# Substitutions in a minibinder against methylmalonyl-CoA epimerase

The target is methylmalonyl-CoA epimerase from Candidatus Aminicenantes bacterium.

Target sequence: MKIKKIDHIGIAVENLEASLEYWADKLGLERGESEAIPERGVKVAYLYPEKGPALEFITPWGEESPVRKFLENRGEGVHHLCFKVENLKAVMAELKEKGLSFLQEEPVRGAAGAQVAFIHPRVFNGVLLEFKEKKPKKEVKDKRK

Starting binder sequence: GKVLLALYDKVALVQIGDNYYLLIKYRASKGKKGKSESYWTTRKVPVNKEEAEEILKMSDEELLKYADDYVSFFP

This is the structural model for those sequences.
Amino acid sequence: MKIKKIDHIGIAVENLEASLEYWADKLGLERGESEAIPERGVKVAYLYPEKGPALEFITPWGEESPVRKFLENRGEGVHHLCFKVENLKAVMAELKEKGLSFLQEEPVRGAAGAQVAFIHPRVFNGVLLEFKEKKPKKEVKDKRK
Amino acid sequence: GKVLLALYDKVALVQIGDNYYLLIKYRASKGKKGKSESYWTTRKVPVNKEEAEEILKMSDEELLKYADDYVSFFP
């Protein structure tokens, strides 16, 4: 098993657009993508420092959202830390063999279609850990449109 | 398996062989072509023996809050 890098730090907020505007303006962070992920009940958006992990802002999306419950229970703030890994299923199998449990049995779809999996914060000193599979580089296809 | 604790149909602690599971019923979201819908579902969360023993000591109110905290982290 090899952790490639810290991919991003997740930050849960009540008002996504207001937080993005404020953080980008005050800290000079570059704005990135936004995406709703309906099957997870969240909307995500990214701010980038010059180097290092992205900041992934998350907010509730839809009628029932785990992020809404997080905000009710814990307020706004750091939600999770994400590690990038080469092969997520292999990492999950190795960690399960070490006696760790994931919040799901199989990888699920995250932002930009990436495969992800989570370990509950009680396992790692109060930190929700996400593992995100490195996406392979796609080959360029002939664009005869 | 053996039910060690049940709180209505919302939370149960079960033992299957040497393993313990916390069963949590909750409302989840699913997406269909830009629309979000909600539905009831149950997640089986593996817990170790130490966590199972802590759960068995909880009041009903504590257990409901504990389960709700788990739901806040479900993907």
């Amino acid at each position: 098993m090899k952790i490639k890098k810290i991919d991003h730090i997740g930050i849960a907020v009540e008002n996504l657009e207001a937080s993005l505007e404020y953080w980008a303006d005050k800290l000079g962070l570059e704005r990135g993508e936004s995406e709703a992920i309906p099957e997870r009940g969240v909307k995500v958006a990214y701010l980038y420092p010059e180097k290092g992990p992205a900041l992934e802002f998350i907010t509730p999306w839809g009628e029932e959202s785990p992020v809404r419950k997080f905000l009710e229970n814990r307020g706004e703030g750091v939600h999770h830390l994400c590690f990038k890994v080469e092969n997520l299923k292999a990492v999950m199998a190795e960690l399960k063999e070490k006696g760790l449990s994931f919040l799901q049995e199989e990888p699920v779809r995250g932002a930009a279609g990436a495969q992800v999996a989570f370990i509950h914060p009680r396992v790692f000193n109060g930190v929700l850990l996400e593992f995100k599979e490195k996406k392979p580089k796609k080959e360029v296809k002939d664009k005869r449109k | 398996g053996k039910v060690l604790l049940a709180l209505y149909d919302k939370v149960a602690l079960v033992q299957i062989g040497d393993n313990y599971y916390l069963l949590i019923k909750y409302r989840a979201s699913k997406g269909k072509k830009g629309k979000s819908e909600s539905y009831w579902t149950t997640r089986k969360v593996p817990v170790n023996k130490e966590e199972a023993e802590e759960i068995l000591k909880m009041s009903d109110e504590e257990l409901l809050k504990y389960a709700d905290d788990y739901v806040s982290f479900f993907p």

All structures and outcomes here are computed predictions, and none has been tested by experiment.

1. What does S38G do to a binder loop whose Ser38 hydrogen-bonds to target Glu63 and rests against Glu64? Predicted binding is improved, and this candidate becomes the working design. Gly38 bonds to target Glu63 through its backbone, while binder Ser36 gains packing against target Pro38 and a hydrogen bond to its backbone. Glycine's flexibility may let the loop settle more comfortably.

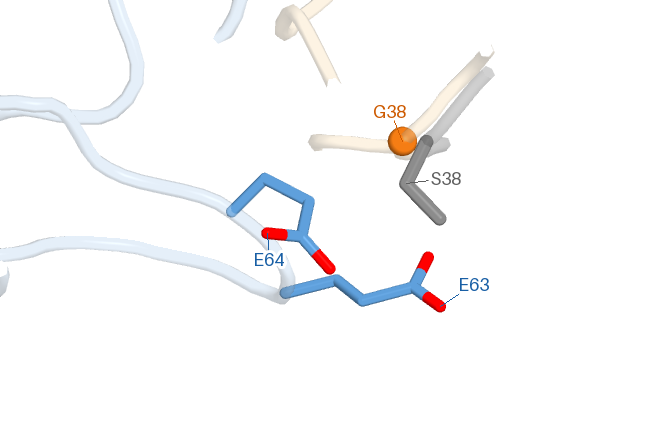
S38G beside target Glu63 and Glu64, with the old side chain in gray, the new residue in orange and the target's residues in blue. Dashes in these pictures mark polar contacts in a single prediction; the text goes by what most predictions agree on, which may be fewer bonds.

2. How does R27P+R43Y fare, given that binder Arg27 forms salt bridges with target Glu63 and Glu64, and binder Arg43 hydrogen-bonds to the backbone of target Leu103? The pair is predicted to weaken binding greatly and is dropped. The candidate cannot be placed reliably on the target. Both substitutions remove positive charge, and proline may disrupt its strand, but their effects cannot be separated here.

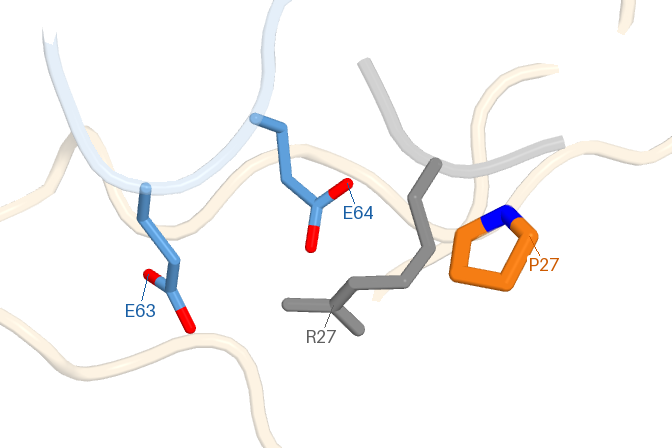
R27P near target Glu63 and Glu64, with the candidate overlaid on the working design's pose.

3. What follows from S72Q, where the serine in the binder's second helix lies against target Lys69 and Phe70? Predicted binding is improved, so the substitution is kept. Gln72 retains both neighbors and adds a hydrogen bond to target Asn73, probably thanks to its longer reach. Other shifts may matter too: binder Asp69 gains links to target His120 and Arg122, while binder Asp68 lets go of target Asn73 and binder Glu54 of target Arg122.

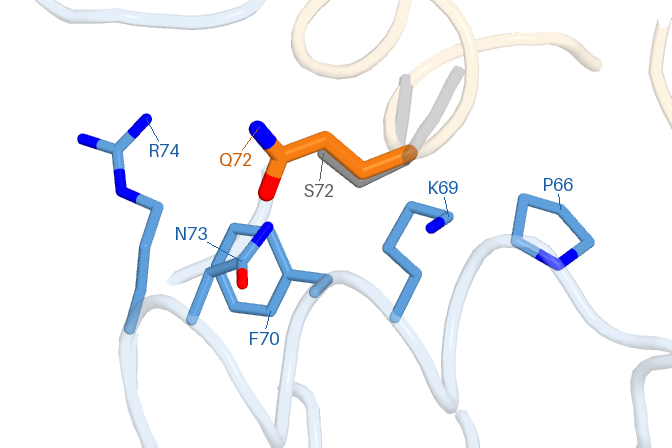
S72Q among target Pro66, Lys69, Phe70, Asn73 and Arg74.

4. Does F74I matter, when binder loop residue Phe74 only grazes target Pro66? It is predicted to weaken binding, and Phe74 stays. Isoleucine grazes the same proline, and binder Val45 even gains contact with target Leu103, so the contacts do not explain the loss.

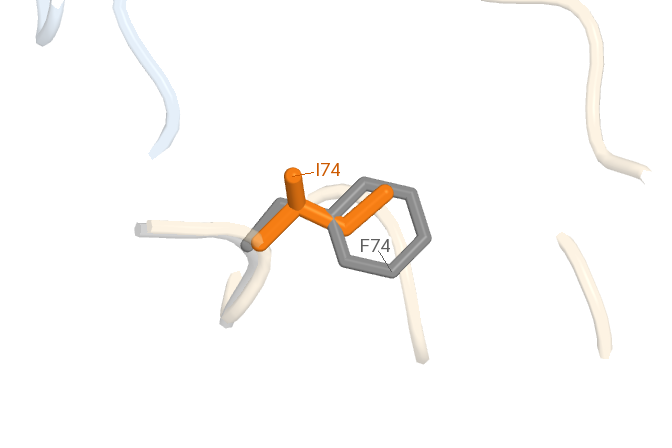
F74I, with no target residue near enough to be drawn.

5. What comes of G31H, which adds a side chain to a binder loop glycine at the fringe of target Pro38 and Glu39? Predicted binding is essentially unchanged, and the working design keeps Gly31. His31 leans on target Pro38, and binder Ser36 picks up target Gly62 and Glu63. Added contact in this loop seems to be worth little.

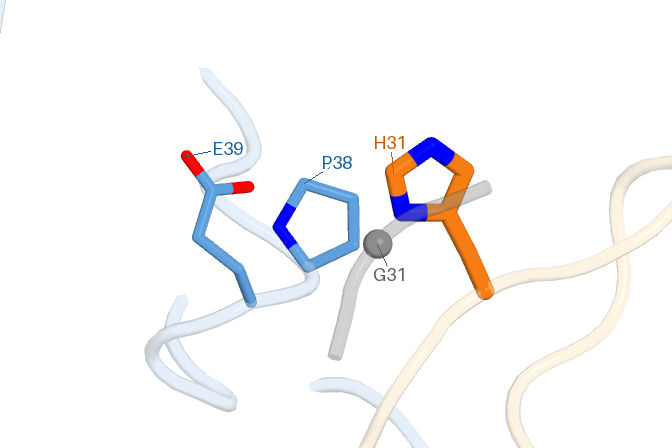
G31H next to target Pro38 and Glu39.

6. What happens with R27H, at the binder strand arginine that pairs with target Glu63 and Glu64? Predicted binding is greatly reduced, and Arg27 is retained. His27 still touches and hydrogen-bonds to target Glu64, but the salt bridges vanish, as does the bond from binder Gly38 to target Glu63. This acidic loop appears to need a long, positive side chain, whereas histidine is shorter and mostly neutral.

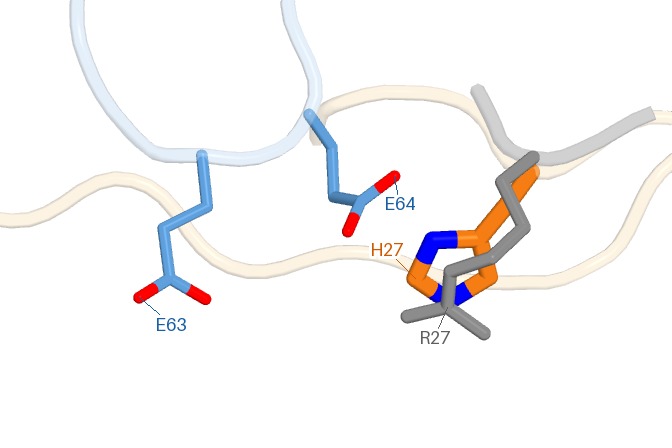
R27H facing target Glu63 and Glu64.

7. How does the design respond to R43S, on a binder strand where Arg43 now only brushes target Leu103 and Gln104? Predicted binding is reduced, and the candidate is set aside. Ser43 brushes the same residues, leaving no clear cause in the contacts. Arginine might contribute through longer-range charge effects or by supporting the binder's fold.

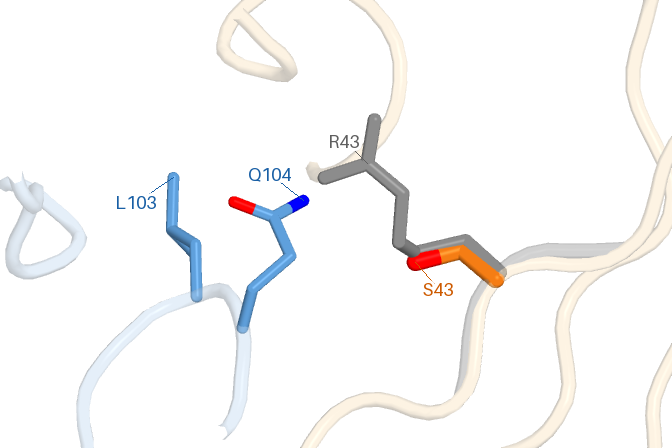
R43S near target Leu103 and Gln104.

8. What does reversing a charge with E37K do, where binder loop residue Glu37 has marginal contact with target Glu63? Predicted binding stays about the same, so Glu37 remains. Lys37 finds no lasting partner on the target, which may be why a positive charge near an acidic loop brings no benefit.

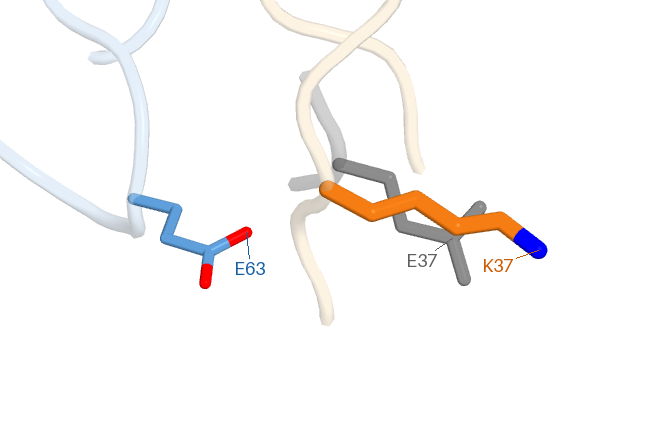
E37K alongside target Glu63.

9. What is the effect of V71A, which trims a valine of the binder's second helix that sits against target Lys69? The substitution is predicted to weaken binding and is not kept. Ala71 only skims target Pro66 and Lys69, and neighboring binder Tyr70 loses its hydrogen bond and packing with target Arg122. Valine's bulk probably helps seat the helix against the lysine's hydrocarbon stem.

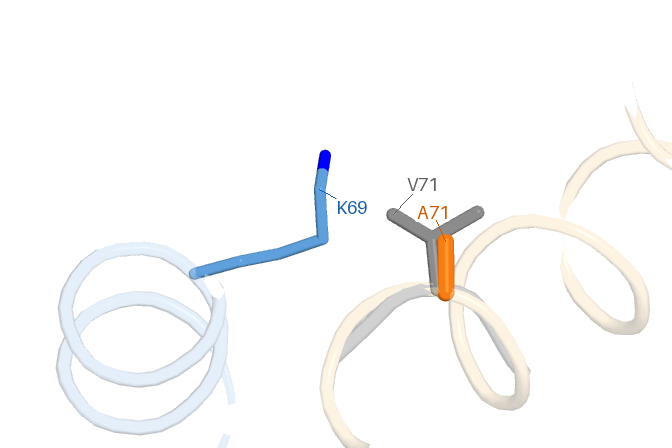
V71A beside target Lys69.

10. How does V45M turn out, lengthening a binder strand valine that lightly touches target Phe102 and Leu103? Predicted binding is reduced, and Val45 stays. Met45 presses more fully against target Leu103, but the salt bridge from binder Lys44 to target Glu105 is lost. The added packing may not repay that loss, and branched valine generally suits a strand well.

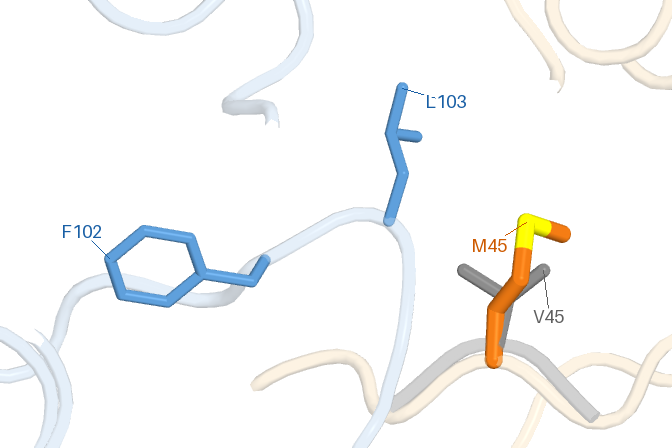
V45M with target Phe102 and Leu103.

11. What does F73Y+P75I bring, where binder Phe73 nestles among target Phe70, His120, Pro121 and Leu128, and the binder's terminal Pro75 meets target Val108 and Phe118? Together they are predicted to strengthen binding, and both enter the working design. Tyr73 keeps the ring's neighbors and adds a hydrogen bond to target Arg74. Ile75 contacts target Pro66, His79 and Phe118, and its backbone bonds to target Arg40. The new hydroxyl, the freer hydrophobic terminus or both could be responsible.

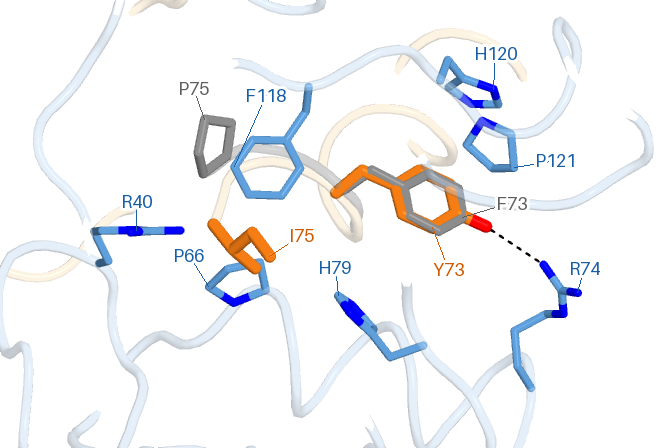
F73Y+P75I among target Arg40, Pro66, Arg74, His79, Phe118, His120 and Pro121.

12. What results from N48Q, where binder loop residue Asn48 hydrogen-bonds to the backbone of target Gly99 and, through its own backbone, to target Ser101? Predicted binding is reduced, so Asn48 is kept. Gln48 rests on target Gly99 and bonds instead to the Leu100 backbone and to Ser101. Binder Ser29 also switches its hydrogen bond from the backbone of target Glu64 to that of Pro38. The extra length may nudge the binder out of register.

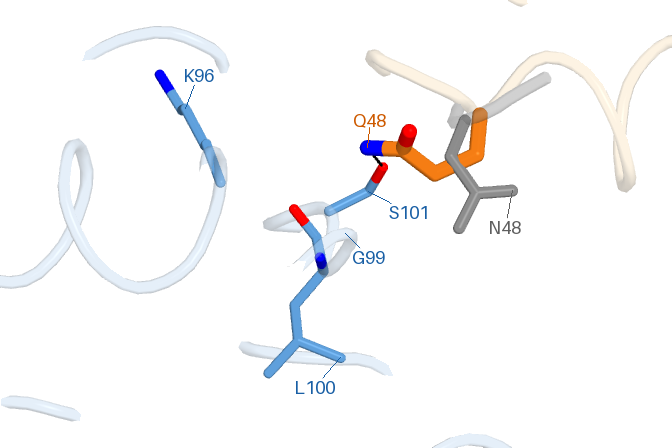
N48Q near target Lys96, Gly99, Leu100 and Ser101.

13. Does anything change with A28M, at a binder strand alanine that hardly reaches target Glu64? Predicted binding is about level, and the working design stays as it is. Met28 and binder Phe74 settle against target Pro66 as binder Ile75 leaves it, and binder Ser29 gains a backbone-to-backbone bond with target Glu64. The gains and the loss may roughly cancel.

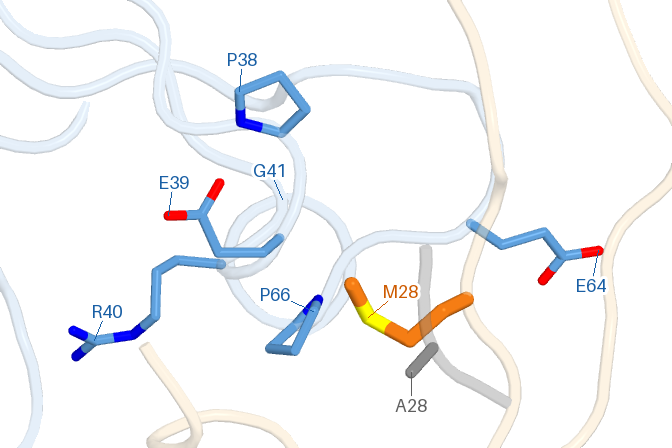
A28M with target Pro38, Glu39, Arg40, Gly41, Glu64 and Pro66.

14. What about F74M, which puts a flexible chain in place of the binder ring at the edge of target Pro66? Predicted binding is reduced, and Phe74 again stays. Met74 makes equally faint contact, so the interface offers no explanation. Since isoleucine also falls short, the aromatic ring may help shape the binder's own tail.

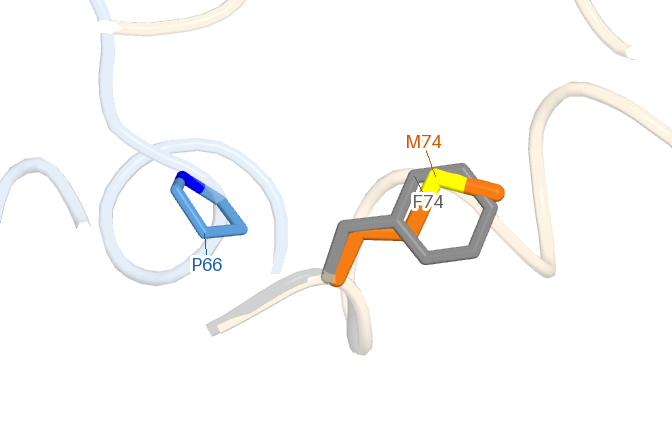
F74M beside target Pro66.

15. How does E51Q play out, neutralizing a glutamate in the binder's first helix that forms a salt bridge with target Arg122? It is predicted to weaken binding and is discarded. Gln51 scarcely meets that arginine, and binder Asp69 and Tyr70 lose their hold on it too, although binder Glu54 gains a salt bridge there. Glu51 likely positions the arginine for its other partners.

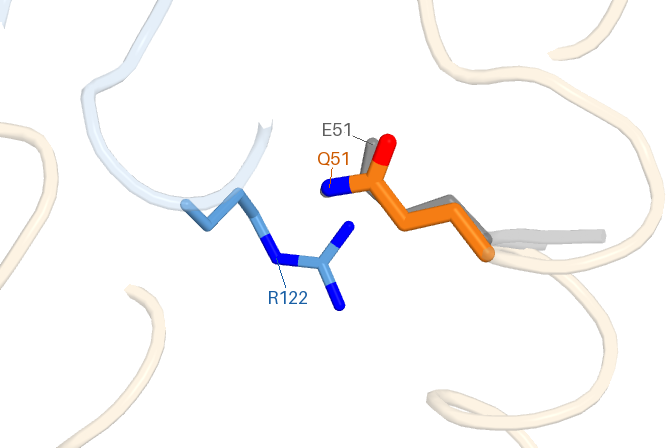
E51Q facing target Arg122.

16. What does N48H do in place of the binder asparagine that hydrogen-bonds to target Gly99 and Ser101? Predicted binding is reduced, leaving Asn48 in place. His48 touches target Lys96, Gly99, Leu100 and Ser101, but trades the Gly99 backbone bond for one to Leu100. Binder Ser29 again shifts from target Glu64 to Pro38. The pattern shared with glutamine suggests that fit matters more here than breadth of contact.

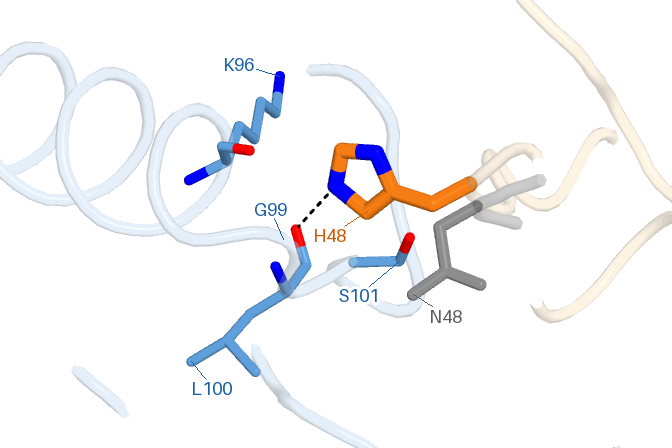
N48H among target Lys96, Gly99, Leu100 and Ser101.

17. What is the result of S29Y, where binder loop residue Ser29 touches target Glu64 and hydrogen-bonds to its backbone? The substitution is predicted to weaken binding, so Ser29 remains. Tyr29 spreads over target Trp61, Gly62 and Glu64 without that bond. Binder Asp68 also loses packing with target Lys69, and binder Ile75 its bond to target Arg40. A small hydroxyl side chain probably reaches the target's backbone in a way the large ring cannot.

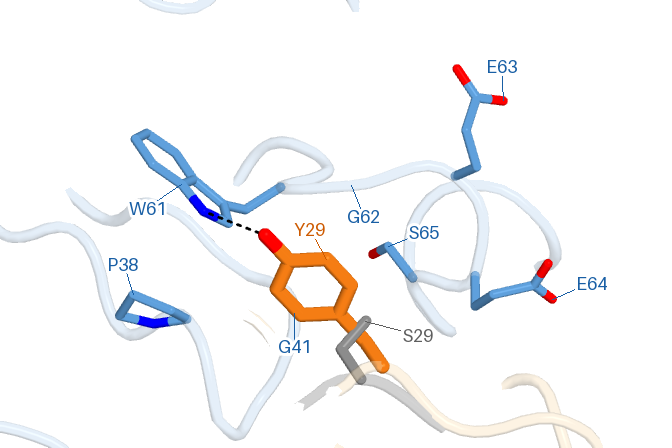
S29Y near target Pro38, Gly41 and the stretch from Trp61 to Ser65.

18. Where does V71I lead, enlarging the binder valine that lies against target Lys69? Predicted binding is effectively unchanged, and Val71 is retained. Ile71 keeps the lysine contact, while the bond from binder Ile75 to target Arg40 disappears at no evident cost. Either branched side chain seems to supply the bulk that alanine lacks.

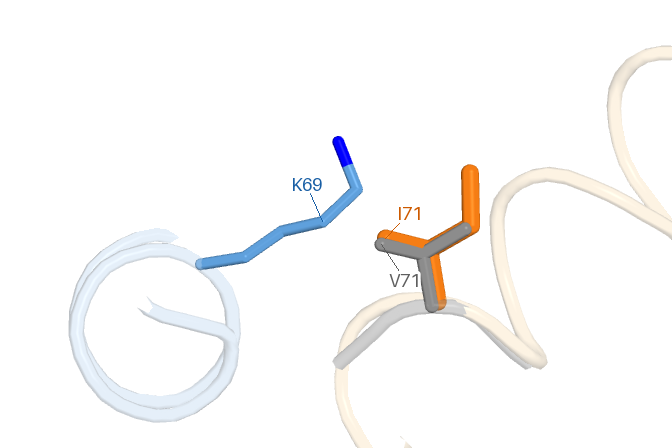
V71I next to target Lys69.

19. What happens with A28M+G31H+K32E+K35P, where binder Ala28 grazes target Glu64, binder Gly31 and Lys32 graze target Pro38, and binder Lys35 has no stable target partner? Predicted binding is improved, and all four are carried forward. Met28 lies against target Arg40 and Pro66, while Glu32 contacts target Trp61 and forms a salt bridge with target Lys43. His31 only skims target Trp61 and Gly62, and Pro35 makes no lasting contact. Binder Tyr26 meets target Pro66 as binder Ile75 leaves it, and binder Ser29 gains a backbone-to-backbone bond with target Glu64. Because A28M and G31H were each neutral alone, the new charge pair is a plausible contributor, but loop stiffening by proline or a joint effect is also possible.

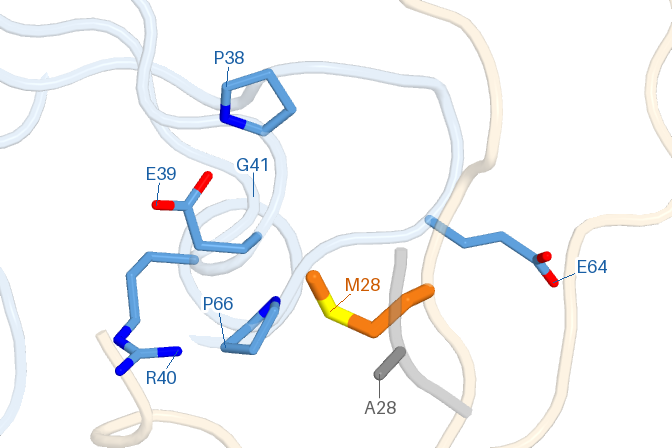
A28M amid target Pro38, Glu39, Arg40, Gly41, Glu64 and Pro66.

Candidate 19 is the best design overall, carrying A28M+G31H+K32E+K35P+S38G+S72Q+F73Y+P75I. Its predicted binding is greatly improved over the start, and its interface is modelled with confidence.

Final binder sequence: GKVLLALYDKVALVQIGDNYYLLIKYRMSKHEKGPSEGYWTTRKVPVNKEEAEEILKMSDEELLKYADDYVQYFI

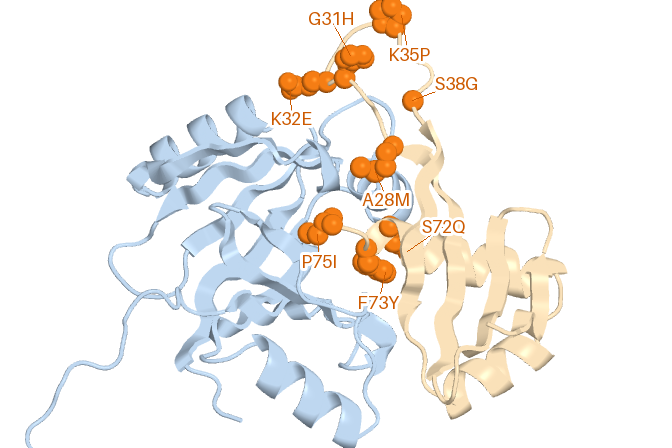
The whole final complex, with the target in pale blue, the binder in pale orange and side chains that differ from the start as orange spheres.

Against this target, the predictions favor matched charges and compact hydrogen-bonding residues. Binder Arg27 supplies a long, positive side chain for the acidic loop around target Glu64, while binder Glu51, joined by Asp69 and Tyr70, holds target Arg122. Binder Ser29 and Asn48 suit the target's backbone at Glu64 and Gly99, and glycine is preferred to serine at binder position 38.

Near the binder's C-terminus, they favor a branched hydrophobic residue at 71 against target Lys69, glutamine at 72 reaching target Asn73, and phenylalanine at 74. An aromatic ring at binder position 73 occupies the patch formed by target Phe70, His120, Pro121 and Leu128. Binder Tyr73 and Ile75 are supported as a pair, and binder Glu32, opposite target Lys43, only together with Met28, His31 and Pro35.

The predictions argue against removing the charge at binder positions 27 or 51, shrinking 43 or 71, enlarging 29, 45 or 48, or giving up the ring at 74. Extra packing alone is a poor guide to predicted binding, especially when it displaces an existing hydrogen bond or salt bridge.